Engineer: The target is a four helix bundle protein from Bacteroidota: MQDFRNIKVWNESHQFTLKVYEITSEFPKSEMFNLTSQLRRACVSIPNNIAEGCGRNSDKDFLRFLHIALGSTNETLYLLILSNDLKLITEETFKELEDKVEKIKAMLLAFIKTINNRLA

The starting antibody Fv, numbered sequentially along each chain, is: VH: QVQLVQSGAEVKKPGASVKVSCKASGYTKNSYAMNWMRQAPGQGLEWMGWINLLLRQITYADKFQGRVTFTLDTSISTAYMELSRLRSDDTAVYYCARHETIYRLSVNKIIWGQGTLVTVSS VL: DVVMTQSPLSLPVTLGQPASISCRSSQSLLYKTGVNYLHWYLQKPGQSPQLLIYEASNRASGVPDRFSGSGSGTDFTLKISRVEAEDVGVYYCMQYLDKPYTFGQGTKLEIK

Predicted complex (target, then binder):
Amino acid sequence: MQDFRNIKVWNESHQFTLKVYEITSEFPKSEMFNLTSQLRRACVSIPNNIAEGCGRNSDKDFLRFLHIALGSTNETLYLLILSNDLKLITEETFKELEDKVEKIKAMLLAFIKTINNRLA
Amino acid sequence: QVQLVQSGAEVKKPGASVKVSCKASGYTKNSYAMNWMRQAPGQGLEWMGWINLLLRQITYADKFQGRVTFTLDTSISTAYMELSRLRSDDTAVYYCARHETIYRLSVNKIIWGQGTLVTVSS
Amino acid sequence: DVVMTQSPLSLPVTLGQPASISCRSSQSLLYKTGVNYLHWYLQKPGQSPQLLIYEASNRASGVPDRFSGSGSGTDFTLKISRVEAEDVGVYYCMQYLDKPYTFGQGTKLEIK
């Protein structure tokens, strides 16, 4: 039972979420209940599910929450692609955010692999 | 519209340091990246690196690593570039360039400061 | 580092005639989004550079339609359909796909 604040991927996804809130504060007000809300919700779900998984008593439950976080990471990537295609962020900003999301995804997959190995 | 106003020309001796300021007037939001470039007399443009406020990321071009520091004072909308251990081949015009990270319909994508001549001579 | 090579380096042009500047990169600048990470700048005499073309083919705000950019991957072209006196200066291509960002050597356009 780890303190989630000591988990590297939690910290990376938390910092990324803060960036998304800054970015989406610049989005048109017409997107507040559509793209802005969906993107923010997907981002928050990543560190939130990592933290909830750390509160569980078994590695099997922990893995379940890590897979939810992974799904939210993919949803975040899609919503960033959409934001770029709709010209809400610049192409350069999208590339930098995509690099960070792919890093988070890779860290989650590695962490999932580590937990799976403990169950084997 | 945002304008970037840089500090005035400087004359320095080899081994000294210089700190160039770049103040944004008008628009003060933090969703941008500030690039630093230089241009030696009669030469082309050279990218020195950037500070990206949105991503909270600083990158120095390898050539300047260890000699250059970028800082930002958001309270006065001013970016700084400090170059240490100056050599005569650091004589150049130094530019800041603000690069928007979010689309805004009436805002130019990239805006350059007027340049700051730094002369390094004995 | 990505090397940017411009041709020609000096371009004397008669007023009213077309001009064409080539830029080649040592690596593809085409990203998986279909965007080319290349800008064109003009530095007029005594001025700071100004953005002309972004993402290889899009004119920046306030840039006359006689300027156009084309190309993809490693080969890019800036064209001026009819050169005017105000077009004098040094033209630079710049890649921003990989850090450090790098510029071409510059093409000096002059009226002959």

Analyst: Every structure and binding outcome here is computed, not measured.

Engineer: Would arginine in place of heavy-chain Tyr103, which grazes target Leu88, Ile89 and Thr90 from CDR-H3, disrupt binding?

Analyst: No, predicted binding looks undisturbed, and the start remains the working design. Arginine hydrogen-bonds to target Ile89's backbone, but repulsion from target Lys87 may offset that.

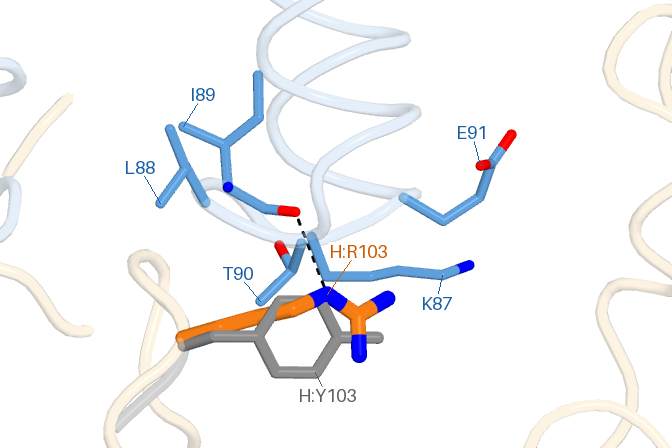
Heavy-chain Tyr103 (gray) and its arginine replacement (orange) beside target Lys87 through Glu91 (blue). Here and below, any dashes link polar atoms that lie close in one sampled model; the text goes by what most predictions agree on, which may be fewer bonds.

Engineer: Light-chain Tyr37 in CDR-L1 hydrogen-bonds to target Glu91 and touches Lys95. Does phenylalanine in its place reduce binding?

Analyst: No, it increases predicted binding and joins the working design. The ring loses the hydrogen bonds but rests against target Glu91, Glu92 and Lys95, suggesting that packing matters more here.

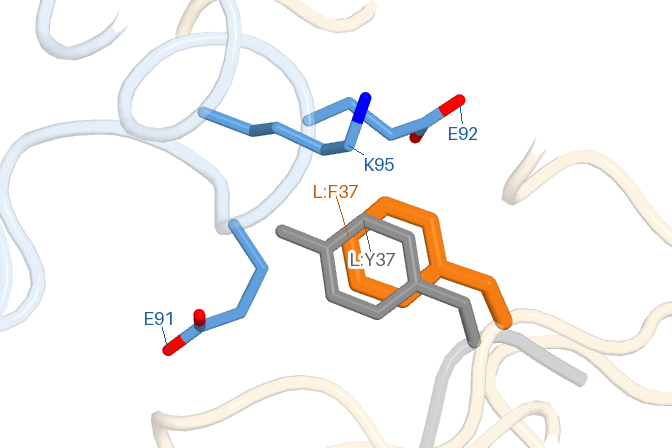
Phenylalanine in place of light-chain Tyr37, with target Glu91, Glu92 and Lys95.

Engineer: Light-chain Glu55 in CDR-L2 brushes target Glu91. True or false: with threonine there, binding falls below the working design's.

Analyst: True, it is predicted to bind less well, so glutamate stays. Threonine makes no lasting contact, and heavy-chain Tyr32 leaves target Glu96. The local contacts offer no clear explanation.

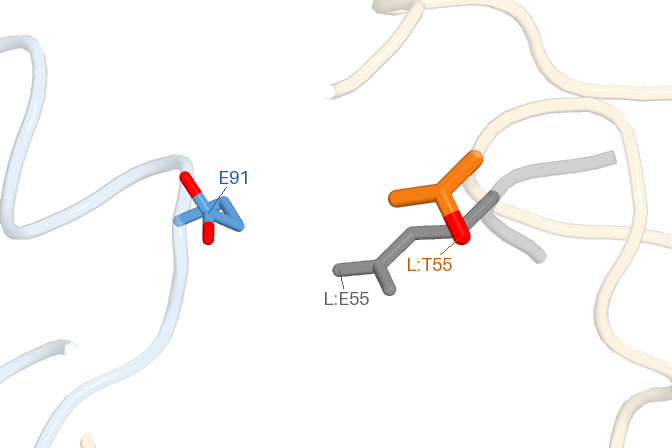
Threonine in place of light-chain Glu55, with target Glu91.

Engineer: Take glutamate in place of heavy-chain Gln57, proline in place of heavy-chain Glu100 and tyrosine in place of light-chain Leu97. Only the leucine has a steady partner, target Lys95. Describe how this variant binds.

Analyst: More tightly than the working design, by prediction, so all three carry forward. In CDR-H2, Glu57 forms salt bridges with target Lys19 and Lys100, despite nearby Glu96. The proline grazes target Thr90, and the tyrosine keeps leucine's contacts. The bridges may help, but no swap is isolated.

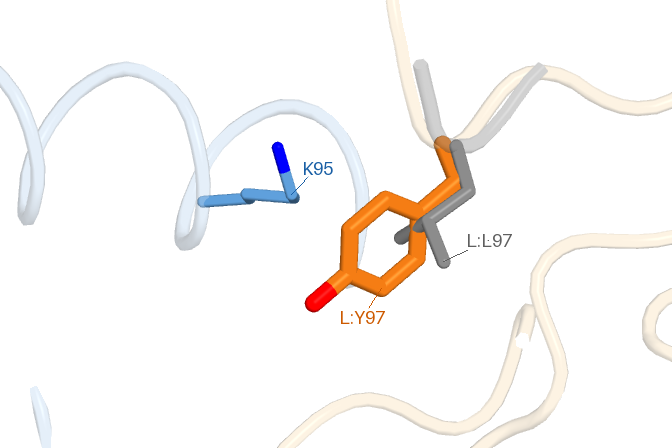
Tyrosine in place of light-chain Leu97, with target Lys95.

Engineer: Heavy-chain Thr101 bonds to target Thr90 and Thr93, heavy-chain Tyr103 to target Glu26 and Leu88, and light-chain Thr33 to target Glu91. With glutamate, tryptophan and arginine in their respective places, how does binding compare?

Analyst: It is predicted to be far worse, and none is kept. The heavy-chain backbone bonds survive, but tryptophan lacks the bond to target Glu26, and arginine loses target Glu91 and Phe94. Either loss could contribute.

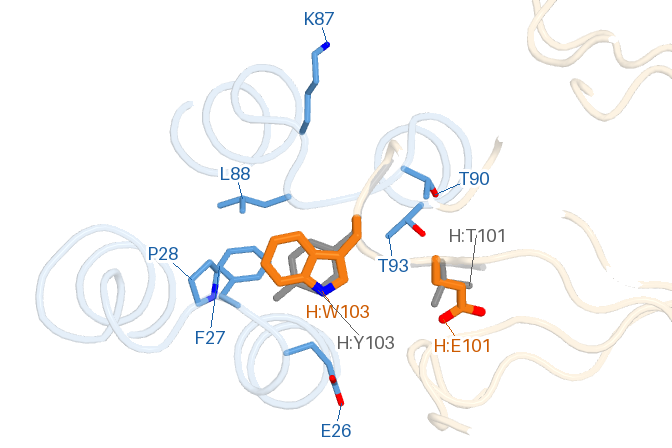
Tryptophan and glutamate in place of heavy-chain Tyr103 and Thr101, with target Glu26, Pro28, Leu88, Thr90 and Thr93.

Engineer: Would phenylalanine in place of heavy-chain Pro100, which just reaches target Thr90, disrupt binding?

Analyst: Yes, severely in the prediction, so proline stays. The ring meets target Glu92, Thr93 and Glu96, but heavy-chain Thr101 loses its backbone pairing with target Thr90, and heavy-chain Glu57 its bridge to target Lys19. The bulk probably displaces CDR-H3.

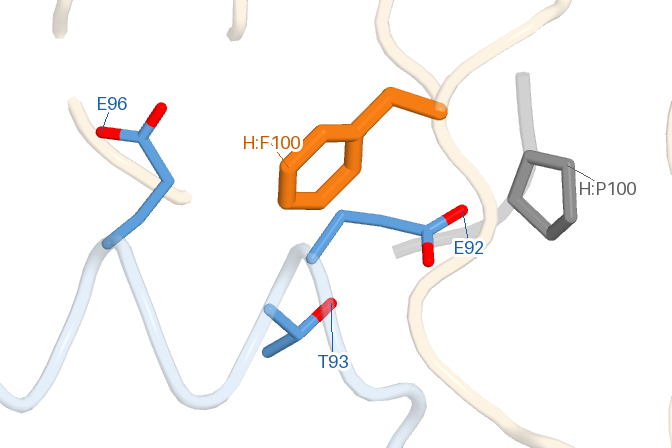
Phenylalanine in place of heavy-chain Pro100, the old binder overlaid on the new pose, with target Glu92, Thr93 and Glu96.

Engineer: Heavy-chain Ile102 lies against target Glu26. Does arginine in its place reduce binding?

Analyst: Yes, it reduces predicted binding and is dropped. Arginine forms a salt bridge with target Glu26, while heavy-chain Lys29 and Ser31 lose that residue. It seems to compete for an occupied partner.

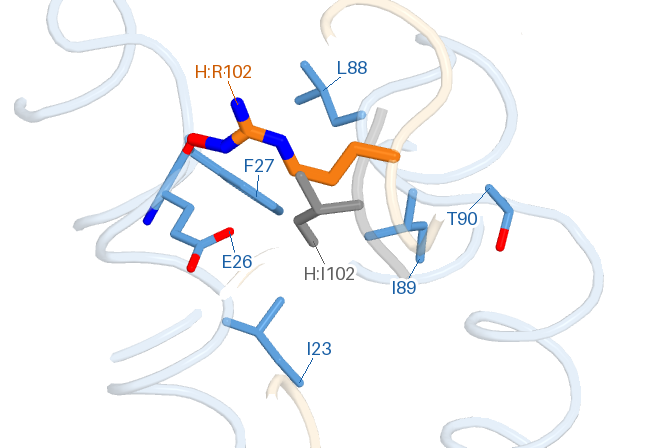
Arginine in place of heavy-chain Ile102, with target Ile23, Glu26 and Ile89.

Engineer: Light-chain Phe37 touches target Glu91, Glu92 and Lys95. True or false: with asparagine there, the antibody no longer binds as well.

Analyst: True, modelled binding weakens, so phenylalanine remains. Asparagine hydrogen-bonds to target Glu91 and Lys95. As with tyrosine, polar bonds appear less useful here than a plain ring, perhaps because polar groups must shed water to form them.

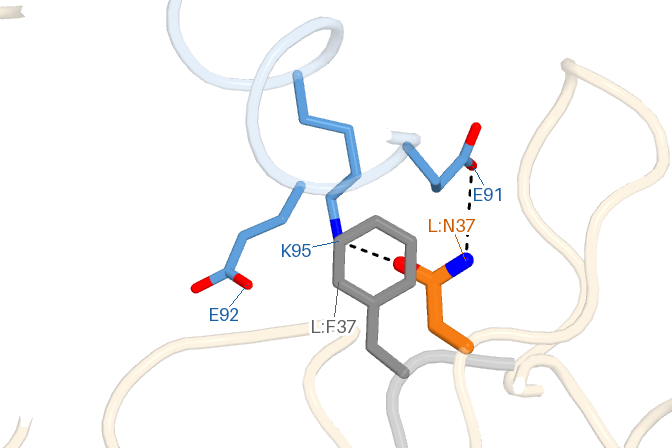
Asparagine in place of light-chain Phe37, with target Glu91, Glu92 and Lys95.

Engineer: Heavy-chain Arg56 bridges to target Glu22, heavy-chain Tyr103 contacts target Glu26, Pro28 and Leu88, and heavy-chain Arg104 contacts target Lys87 and Glu91. Describe binding with lysine, threonine and histidine in their respective places.

Analyst: Predicted binding roughly matches the working design, which stays unchanged. Lysine keeps the bridge, threonine keeps the backbone pairing with target Leu88, and histidine moves onto target Pro28, possibly compensating for lost contacts.

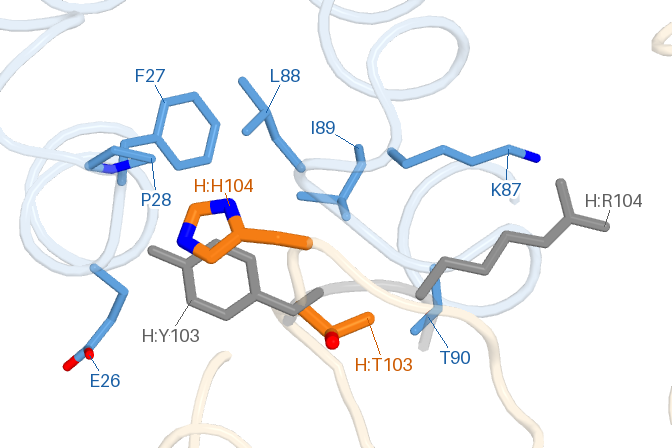
Threonine and histidine in place of heavy-chain Tyr103 and Arg104, with target Glu26, Pro28, Lys87 and Leu88.

Engineer: Heavy-chain Ser31 and Ile102 touch target Glu26, and heavy-chain Val107 touches target Thr90. Following swaps to glycine, proline and leucine respectively, how does binding compare?

Analyst: Computed binding is far worse, so none carries forward. Only proline keeps its contact. Target Thr90 loses its backbone pairing, and target Glu26 and Lys100 lose salt bridges. Proline might distort CDR-H3, but the trial cannot separate the swaps.

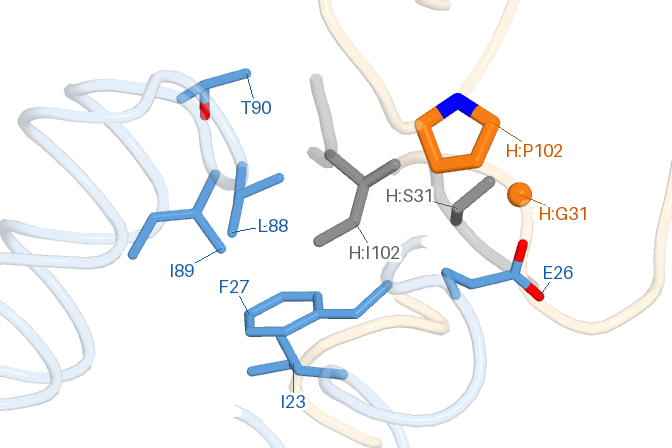
Proline and glycine in place of heavy-chain Ile102 and Ser31, with target Glu26, Ile89 and Thr90.

Engineer: Would tyrosine in place of heavy-chain Lys29, which bridges from CDR-H1 to target Glu26, disrupt binding?

Analyst: Yes, predicted binding drops, and lysine stays. Tyrosine finds no steady partner. Heavy-chain Arg104 picks up a bridge to target Glu26, apparently without making up the loss.

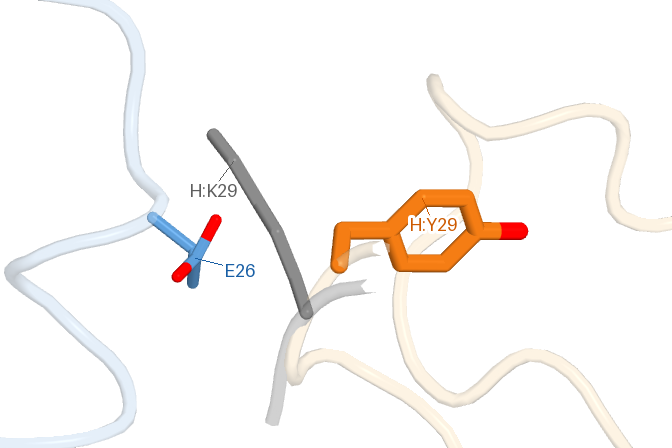
Tyrosine in place of heavy-chain Lys29, with target Glu26.

Engineer: Heavy-chain Leu105 in CDR-H3 has no stable target contact. Does glutamate in its place reduce binding?

Analyst: No, it increases predicted binding and enters the working design. Glutamate has no stable target contact either, so the contacts don't explain the gain.

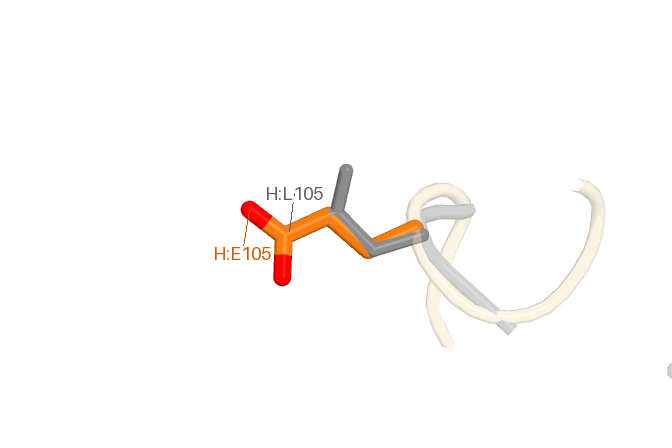
Glutamate in place of heavy-chain Leu105, with no target residue close enough to draw.

Engineer: Heavy-chain Arg56 and Arg104 bridge to target Glu22 and Glu91 respectively, and light-chain Thr33 touches target Glu91 and Phe94. True or false: with tyrosine in place of both arginines and serine in place of the threonine, binding suffers.

Analyst: True, it is predicted to bind far less well, and all three are dropped. Both bridges vanish, and serine keeps a hydrogen bond to target Glu91 but loses the packing. Removing positive charge from beside these acidic residues plausibly contributes.

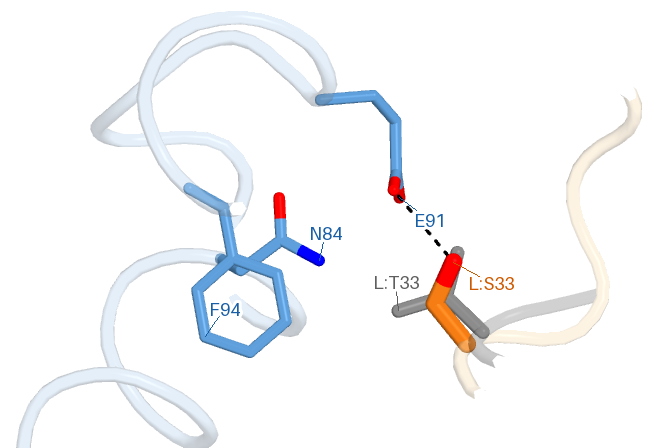
Serine in place of light-chain Thr33, with target Asn84, Glu91 and Phe94.

Engineer: Heavy-chain Thr101 bonds to target Thr90 and Thr93, light-chain Thr33 touches target Glu91 and Phe94, and light-chain Lys99 bridges to target Glu96. With asparagine, serine and arginine in their respective places, how does binding compare?

Analyst: It is predicted to be worse, so the working design stands. Asparagine keeps the backbone bonds and arginine the bridge, but serine again loses packing. Threonine's methyl group may matter, though no trial isolates it.

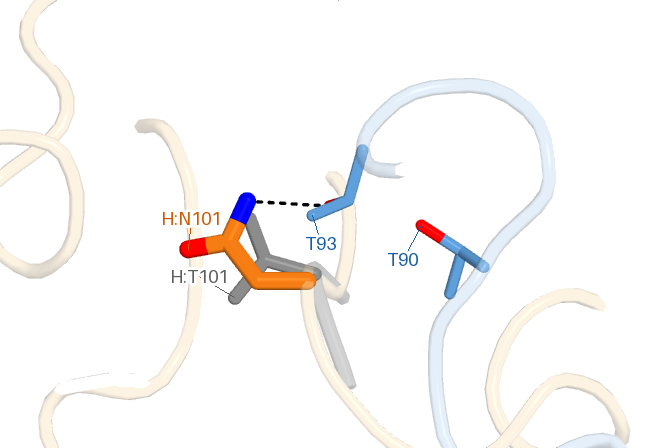
Asparagine in place of heavy-chain Thr101, with target Thr90 and Thr93.

Engineer: Which design ranks highest overall?

Analyst: The one with heavy-chain Glu57, Pro100 and Glu105 and light-chain Phe37 and Tyr97, predicted to bind far better than the start, with a confidently modelled interface: VH: QVQLVQSGAEVKKPGASVKVSCKASGYTKNSYAMNWMRQAPGQGLEWMGWINLLLREITYADKFQGRVTFTLDTSISTAYMELSRLRSDDTAVYYCARHPTIYRESVNKIIWGQGTLVTVSS VL: DVVMTQSPLSLPVTLGQPASISCRSSQSLLYKTGVNFLHWYLQKPGQSPQLLIYEASNRASGVPDRFSGSGSGTDFTLKISRVEAEDVGVYYCMQYYDKPYTFGQGTKLEIK

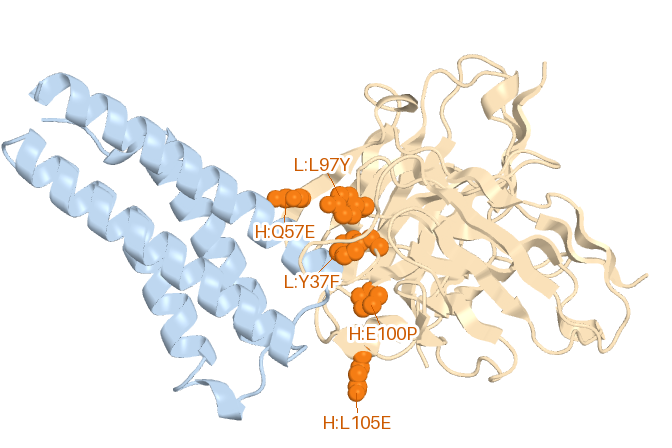
The final complex, target pale blue and binder pale orange, with side chains that differ from the start as orange spheres.

Engineer: What does this target want from a binder?

Analyst: The predictions favor a CDR-H3 whose backbone, at heavy-chain 101, 103 and 104, pairs with target Thr90, Leu88 and Lys87. Side chains at 103 and 104 have some latitude. Against target Glu91, Glu92 and Lys95, they favor a nonpolar ring at light-chain 37, and possibly threonine nearby at light-chain 33.

The favored design also matches charges: heavy-chain 56 is positive opposite target Glu22, light-chain 32 and 99 are positive opposite target Glu98 and Glu96, and heavy-chain 57 is negative opposite target Lys19 and Lys100. Lysine is preferred to tyrosine at heavy-chain 29, although its bridge is absent from the final model. Glutamates at heavy-chain 105 and light-chain 55 are favored for unclear reasons.

The predictions argue against a bulky ring at heavy-chain 100, arginine and perhaps proline at heavy-chain 102, and polar groups at light-chain 37. New contacts tend not to pay when they displace existing ones.